Editing a minibinder against a bacterial RES domain-containing protein

Target sequence: MSLVCWRIARDVYADLSGYGALLTGGRWNSPGRAVVYTALDASLAVLEVRVHLDLPPDLLPDDYVLMRIEAAVPPSIERVDVAPADPKAFGDDWLASGRTAALDVPSVLVPENRNLLINPAHPEAVAFSIAGKRPFGFDSRLWLDC

Starting binder sequence: GIYLKLAINVLRKLIKSGGKNEEKYANEIVKLVKLMNTDELVEFGRLVRRAIKIMKFFEVDPSAYEYVLEKTLEQLSKKGVILQ

Folding the sequences together gives this model.
Amino acid sequence: MSLVCWRIARDVYADLSGYGALLTGGRWNSPGRAVVYTALDASLAVLEVRVHLDLPPDLLPDDYVLMRIEAAVPPSIERVDVAPADPKAFGDDWLASGRTAALDVPSVLVPENRNLLINPAHPEAVAFSIAGKRPFGFDSRLWLDC
Amino acid sequence: GIYLKLAINVLRKLIKSGGKNEEKYANEIVKLVKLMNTDELVEFGRLVRRAIKIMKFFEVDPSAYEYVLEKTLEQLSKKGVILQ
């Protein structure tokens, strides 16, 4: 069974390198380690981007793409049922150990949903490919300023 | 103020550039920052902090934005103000 996950990125950074997370870190990694952050549902990917967009809409980037990422044969995945007290420390350990290609974690925003983290340095990460990209614009109703 | 409006216009160009000409835009903004009054500096500094959070969230190198913030904070410091 194939695995599908979704990521919104700015067009020039729409790849599977995890370079941005290496530079800036994320919820599950310290700077210095490459990670690709994805969501198992496209709607979750949209929501997770939207909640961080705290600027007037005319100042926001306008070069987003929605990436469909697939693995025809899923690689090794570790599932985290309940988020640990220190997700950053957990993720750093997962990356350093190299024990799986992916980490399936609960979404903070919608706990019934999952995020999938991909370790691009893991040998099995070659199973993931970008199956499609399309320009993505946030619907204007998302910017209601009441 | 005029200098805040001009700096926001250049900041928009910086954000929408997708990483192109970042040094040029940052230097243009800093020239305008040096002309701002205290109220403009406070408003602009807060806006740049918010932009930095977004650039980091998108995993974009924020260094051009951090340079602008540094220079904005320097100007506020000269006026005896700490940005909240």

The site on the target includes a stretch from V49 to Y64, rich in leucines and aspartates, along with R7, R10, Y13 and a helical patch from G20 to T24. The 84-residue binder meets it mainly through helix 1, helix 3 and the loop that follows. All structures and binding effects here are computed, not measured.

Each variant is compared with the reference, the best design so far. Edits are always in the binder, and target residues are marked as such.

Q: A51, in helix 3 of the starting design, only grazes target L55. What does A51K do?

A: The variant is predicted to bind worse and is set aside. It yields no reliable model of the complex, so the lysine's contacts are unknown. A long, charged side chain may fit poorly beside the target's leucine.

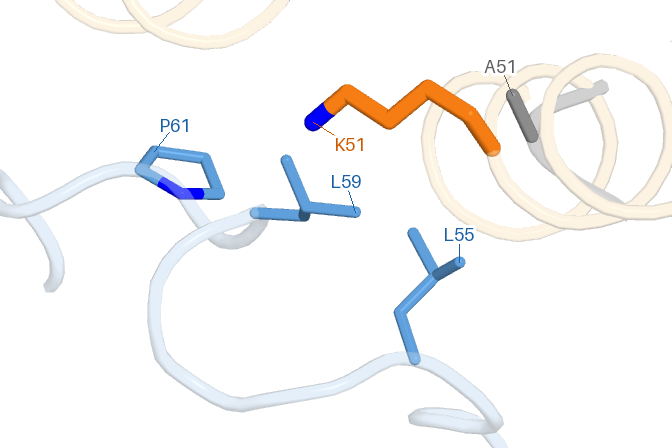
A51K near target L55, L59 and P61, with the old side chain gray, the new one orange and target residues blue. Throughout, dashed lines are the polar contacts of just the one model drawn; the discussion ignores those that don't recur across predictions.

Q: F58, in helix 3, rests against target R10, V49, L53 and Y64. How does F58L fare?

A: Predicted affinity is higher, and this becomes the reference. L58 keeps only the contact with target Y64, while binder E59 gains a hydrogen bond to the backbone of target A21. The smaller side chain may let the neighboring loop settle closer.

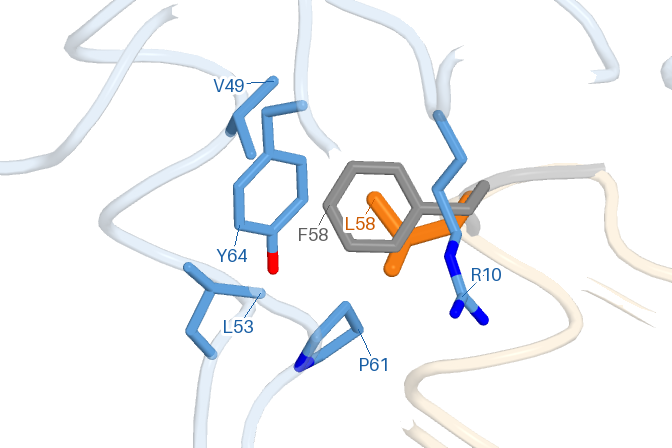
F58L with target R10, V49, L53, P61 and Y64.

Q: Y65, in helix 4, has no lasting contact with the target. What follows from Y65E?

A: It is expected to reduce affinity sharply and is dropped. E65 also stays clear of the target. Elsewhere, binder R12 gains packing on target D58, but I15 loses target L59 and R50 loses its hydrogen bond to the backbone of target D54. Any effect seems indirect, and its size is unexplained.

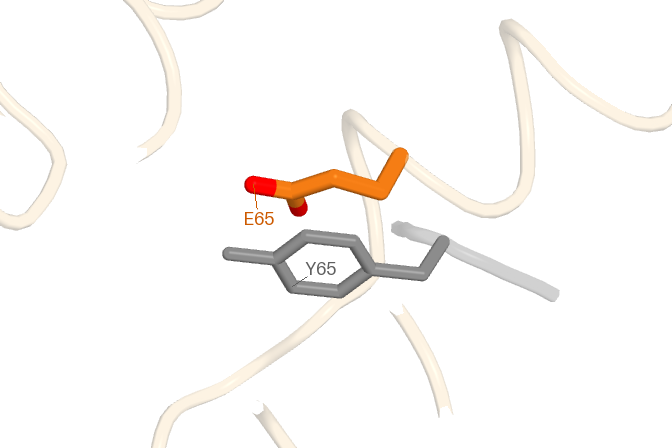
Y65E, with no target residue near enough to draw.

Q: R12, in helix 1, forms a salt bridge and a backbone hydrogen bond with target D58 and lies against target L59. What about R12Q?

A: The variant is predicted to bind more weakly, so R12 stays. Glutamine preserves the hydrogen bond and the packing but cannot form the salt bridge, which suggests that positive charge matters near this aspartate.

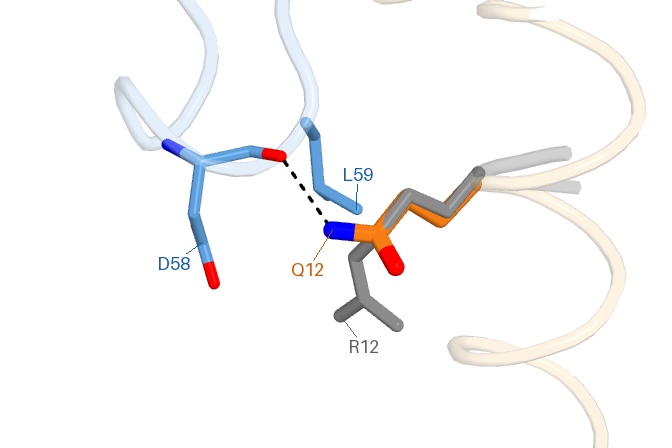
R12Q with target D58 and L59.

Q: I15, in helix 1, packs against target L59 and P61, and its backbone hydrogen-bonds to target R10. What does I15Y do?

A: Predicted affinity is much lower, and I15 is kept. The complex cannot be modelled with confidence. Tyrosine's ring may be too bulky for the space isoleucine fills.

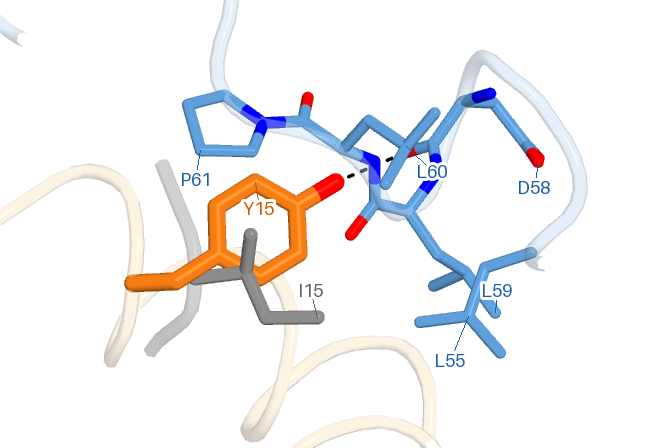
I15Y with target L55, D58, L59, L60 and P61.

Q: Back at A51, which lightly brushes target L55, how does A51R fare?

A: It is predicted to bind far worse and is discarded. As with lysine, no dependable binding arrangement emerges, strengthening the inference that a long, charged residue is unsuited to this spot.

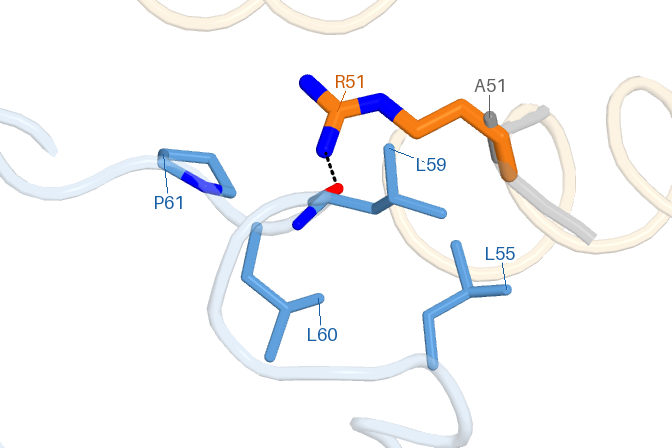
A51R with target L55, L59, L60 and P61.

Q: I8, in helix 1, packs against target L59. What is the effect of I8R?

A: The edit is expected to enhance affinity and joins the reference. R8 still touches target L59 and adds a salt bridge to target D58. Arginine probably serves both neighbors, offering its hydrocarbon stem to the leucine and its charged tip to the aspartate.

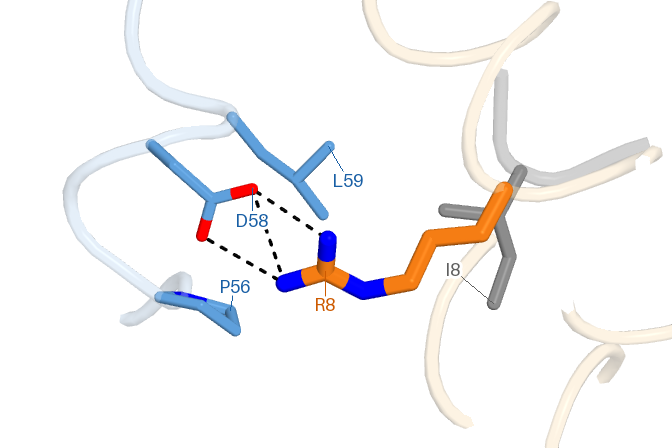
I8R with target P56, D58 and L59.

Q: R50, in helix 3, forms a salt bridge with target D54 and a hydrogen bond to its backbone. What happens with R50K?

A: Predicted affinity is about the same, and the reference keeps R50. Lysine retains the salt bridge and trades the hydrogen bond for packing on target D54 and L55. Either positive residue appears to serve.

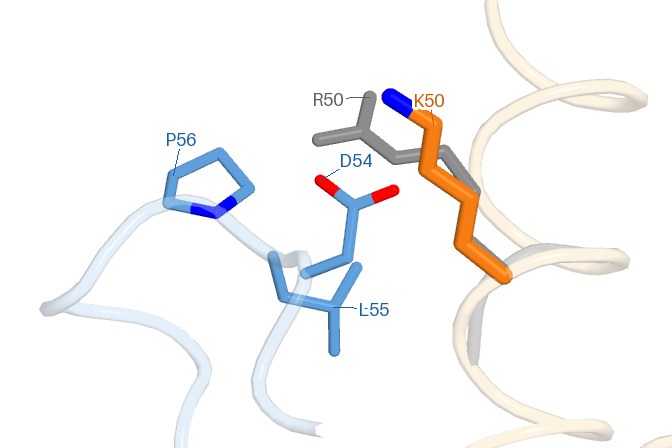
R50K with target D54, L55 and P56.

Q: I54, in helix 3, lies against target L53, D54 and L55, while Y65 makes no stable target contact. What do I54M and Y65E do together?

A: The variant is predicted to bind more tightly, and both edits are carried forward. M54 touches target L53 and L55, and E65 still has no steady partner. Among other shifts, binder K16 gains a backbone hydrogen bond to target R10, R50 gains packing on target L55, and L47 moves from target L55 to P56. Flexible methionine may fit the leucines better. It is the likelier contributor, given how Y65E fared alone on an earlier reference, but no variant isolates it.

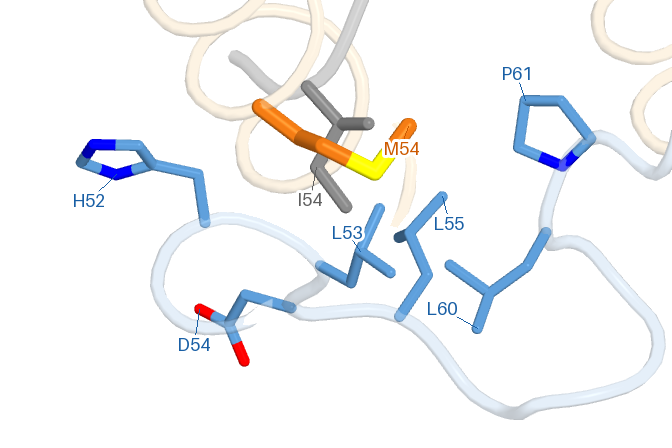
I54M with target H52, L53, D54, L55, L60 and P61.

Q: I15 now touches target P61 and hydrogen-bonds through its backbone to target R10. R50 makes its salt bridge and hydrogen bond with target D54 and packs on target L55. How does I15R with R50K fare?

A: The pair is expected to reduce affinity greatly, and neither edit is kept. R15 puts positive charge near target R10, and K50 merely packs on target D54, without a salt bridge. Since R50K alone made little difference earlier, repulsion at position 15 is the main suspect.

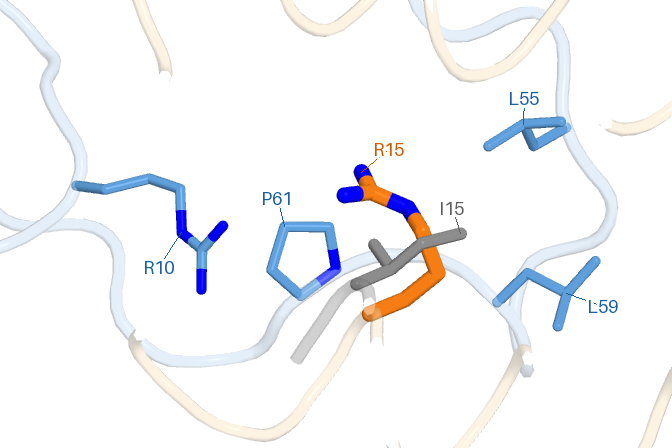
I15R with target R10, L55, L59 and P61.

Q: M54 packs on target L53 and L55. E59, in the loop after helix 3, forms a salt bridge with target R7 and touches target G20, A21 and Y37. What about M54L with E59D?

A: Predicted affinity is lower, so the reference stands. L54 touches the same two leucines. D59 keeps the salt bridge but loses target A21 and Y37, and binder L58 shifts from target V49 and H52 to R10 and Y64. Aspartate's shorter reach or leucine's branching could be responsible.

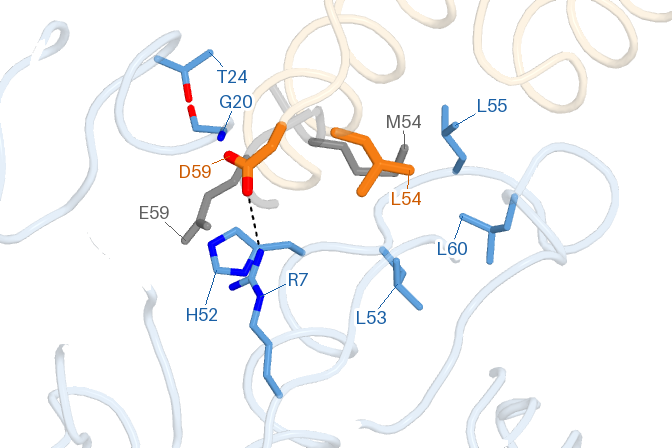
E59D and M54L with target R7, G20, T24, H52, L53, L55 and L60.

Q: R8 pairs with target D58 and touches target L59, while L58 currently rests on target V49 and H52. What do R8Q and L58I do?

A: This variant is predicted to bind much more weakly and is rejected. Q8 has no salt bridge and hardly reaches target L59, and I58 packs on target Y64 instead of its former partners. Both the lost charge and isoleucine's branching close to the backbone may contribute.

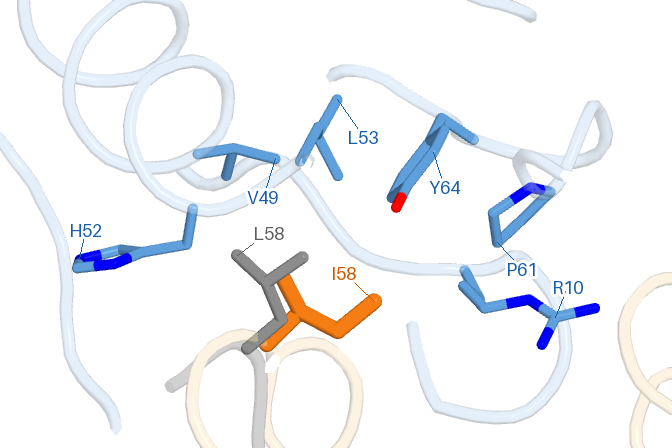
L58I with target R10, V49, H52, L53, P61 and Y64.

Q: Neither I52 nor M55, both in helix 3, holds a steady contact with the target. What comes of I52V with M55A?

A: The variant is predicted to bind better and becomes the reference. V52 remains out of contact and A55 just brushes target T24. Binder M54 gains target P61, while E59 loses target Y37. Smaller side chains may let the helix seat differently, though the contacts explain little and neither edit can be credited alone.

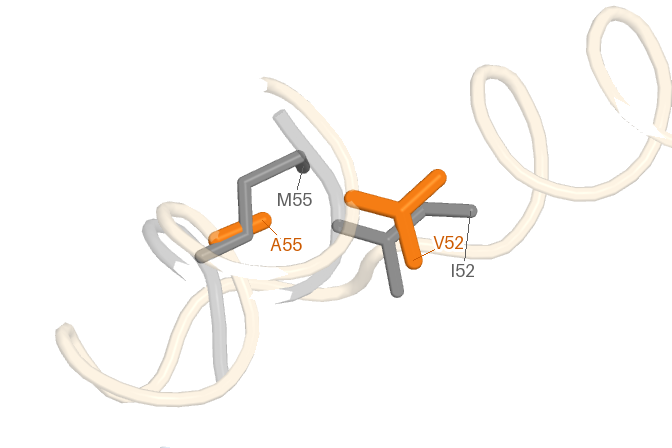
M55A and I52V, with no target residue within drawing range.

Q: A51 now packs on target L55, and M54 on target L53, L55, L60 and P61. How does A51Y with M54T fare?

A: Predicted affinity is far lower, and both edits are dropped. Y51 still touches target L55. T54 adds a hydrogen bond to the backbone of target H52 and keeps target L53 and L55, but loses L60 and P61. Threonine may underfill this nonpolar patch, and tyrosine may crowd position 51.

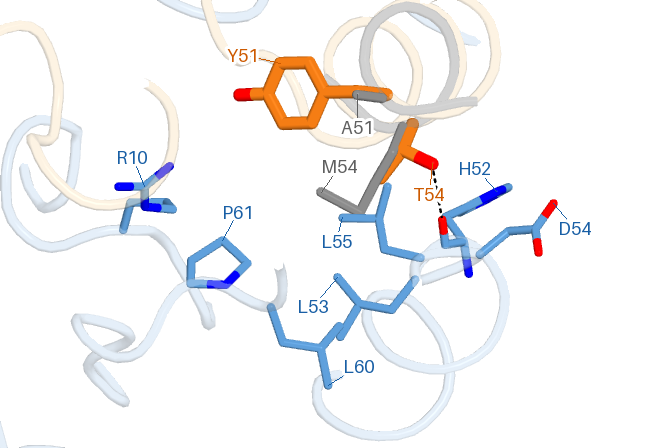
M54T and A51Y with target R10, H52, L53, D54, L55, L60 and P61.

Q: K16, in helix 1, forms a salt bridge with target D62 and a hydrogen bond to the backbone of target L60. E59 pairs with target R7 and touches target G20 and A21. What do K16E and E59P do?

A: They are expected to reduce affinity steeply and are not retained. E16 hydrogen-bonds through its backbone to target R10 but sets negative charge beside target D62. P59 packs on target Y13 and G20. Losing two salt bridges and adding a repulsion plausibly explains the result, though each edit's share is unknown.

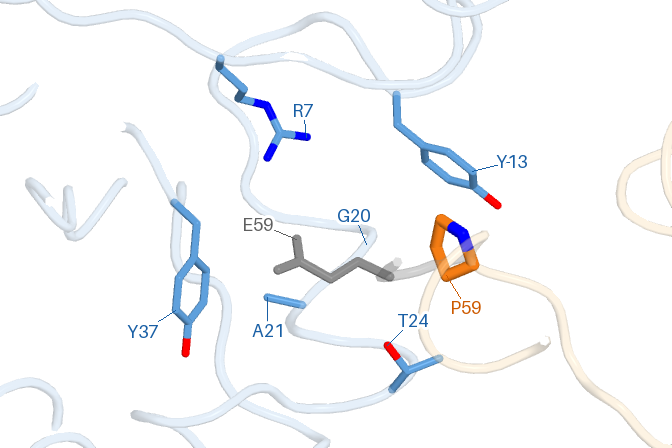
E59P with target R7, Y13, G20, A21, T24 and Y37.

Q: G18, in the loop after helix 1, makes only glancing contact with target R10, V12 and D63. What about G18A?

A: Predicted affinity is essentially unchanged, and G18 stays. Alanine skims the same three residues, so its methyl group seems to find neither useful packing nor a clash.

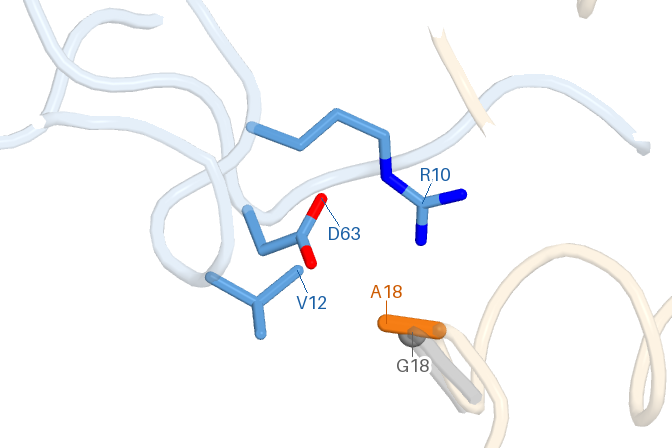
G18A with target R10, V12 and D63.

Q: R8 has its salt bridge to target D58 and packs on target L59. E59 has its own to target R7, beside target G20 and A21. How does R8V with E59D fare?

A: The variant is predicted to bind worse, leaving the reference in place. Both new residues keep the packing, D59 hydrogen-bonds to target T24, and binder R12 gains a hydrogen bond to the backbone of target D58. Both salt bridges disappear, however, which probably outweighs those gains.

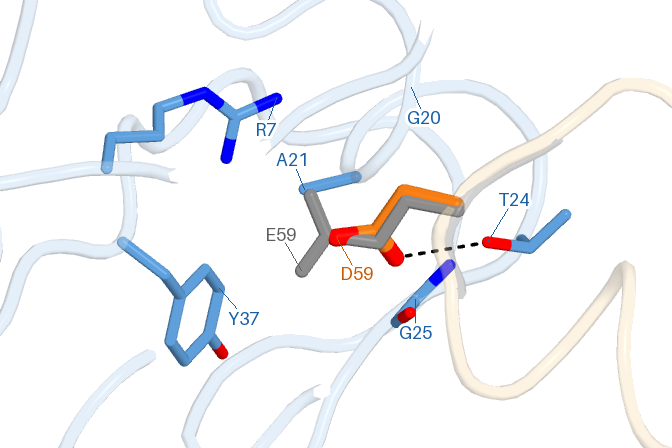
E59D with target R7, G20, A21, T24, G25 and Y37.

The best design overall carries I8R, I52V, I54M, M55A, F58L and Y65E. It is predicted to bind far more tightly than the starting design, and its interface is modelled with confidence.

Final binder sequence: GIYLKLARNVLRKLIKSGGKNEEKYANEIVKLVKLMNTDELVEFGRLVRRAVKMAKFLEVDPSAEEYVLEKTLEQLSKKGVILQ

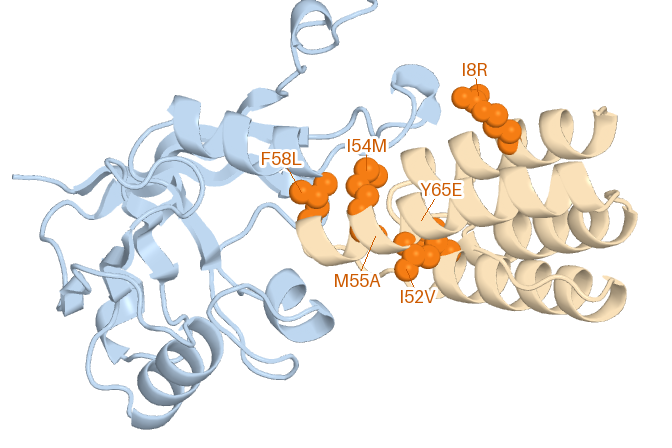
The final complex, with the target pale blue, the binder pale orange and side chains that differ from the start as orange spheres.

For this target, the predictions favor a nonpolar center bordered by complementary charges. At the center, binder I15 meets target P61, a flexible M54 spans target L53, L55, L60 and P61, and position 58 prefers leucine to phenylalanine. Position 51 does best as a small alanine against target L55. Smaller residues at 52 and 55 are favored as a pair.

Around this center, the predictions favor arginine at binder 8 and 12 near target D58 and L59, although only R8 keeps that salt bridge in the final model. They also favor lysine at 16 for target D62, arginine or lysine at 50 for target D54, and glutamate at 59 for target R7, with the evidence for 16 and 59 coming from paired edits. They argue against large or positively charged residues at 15 and 51, and against removing or reversing the bordering charges. E65 is present in the best design, but nothing shows that it helps.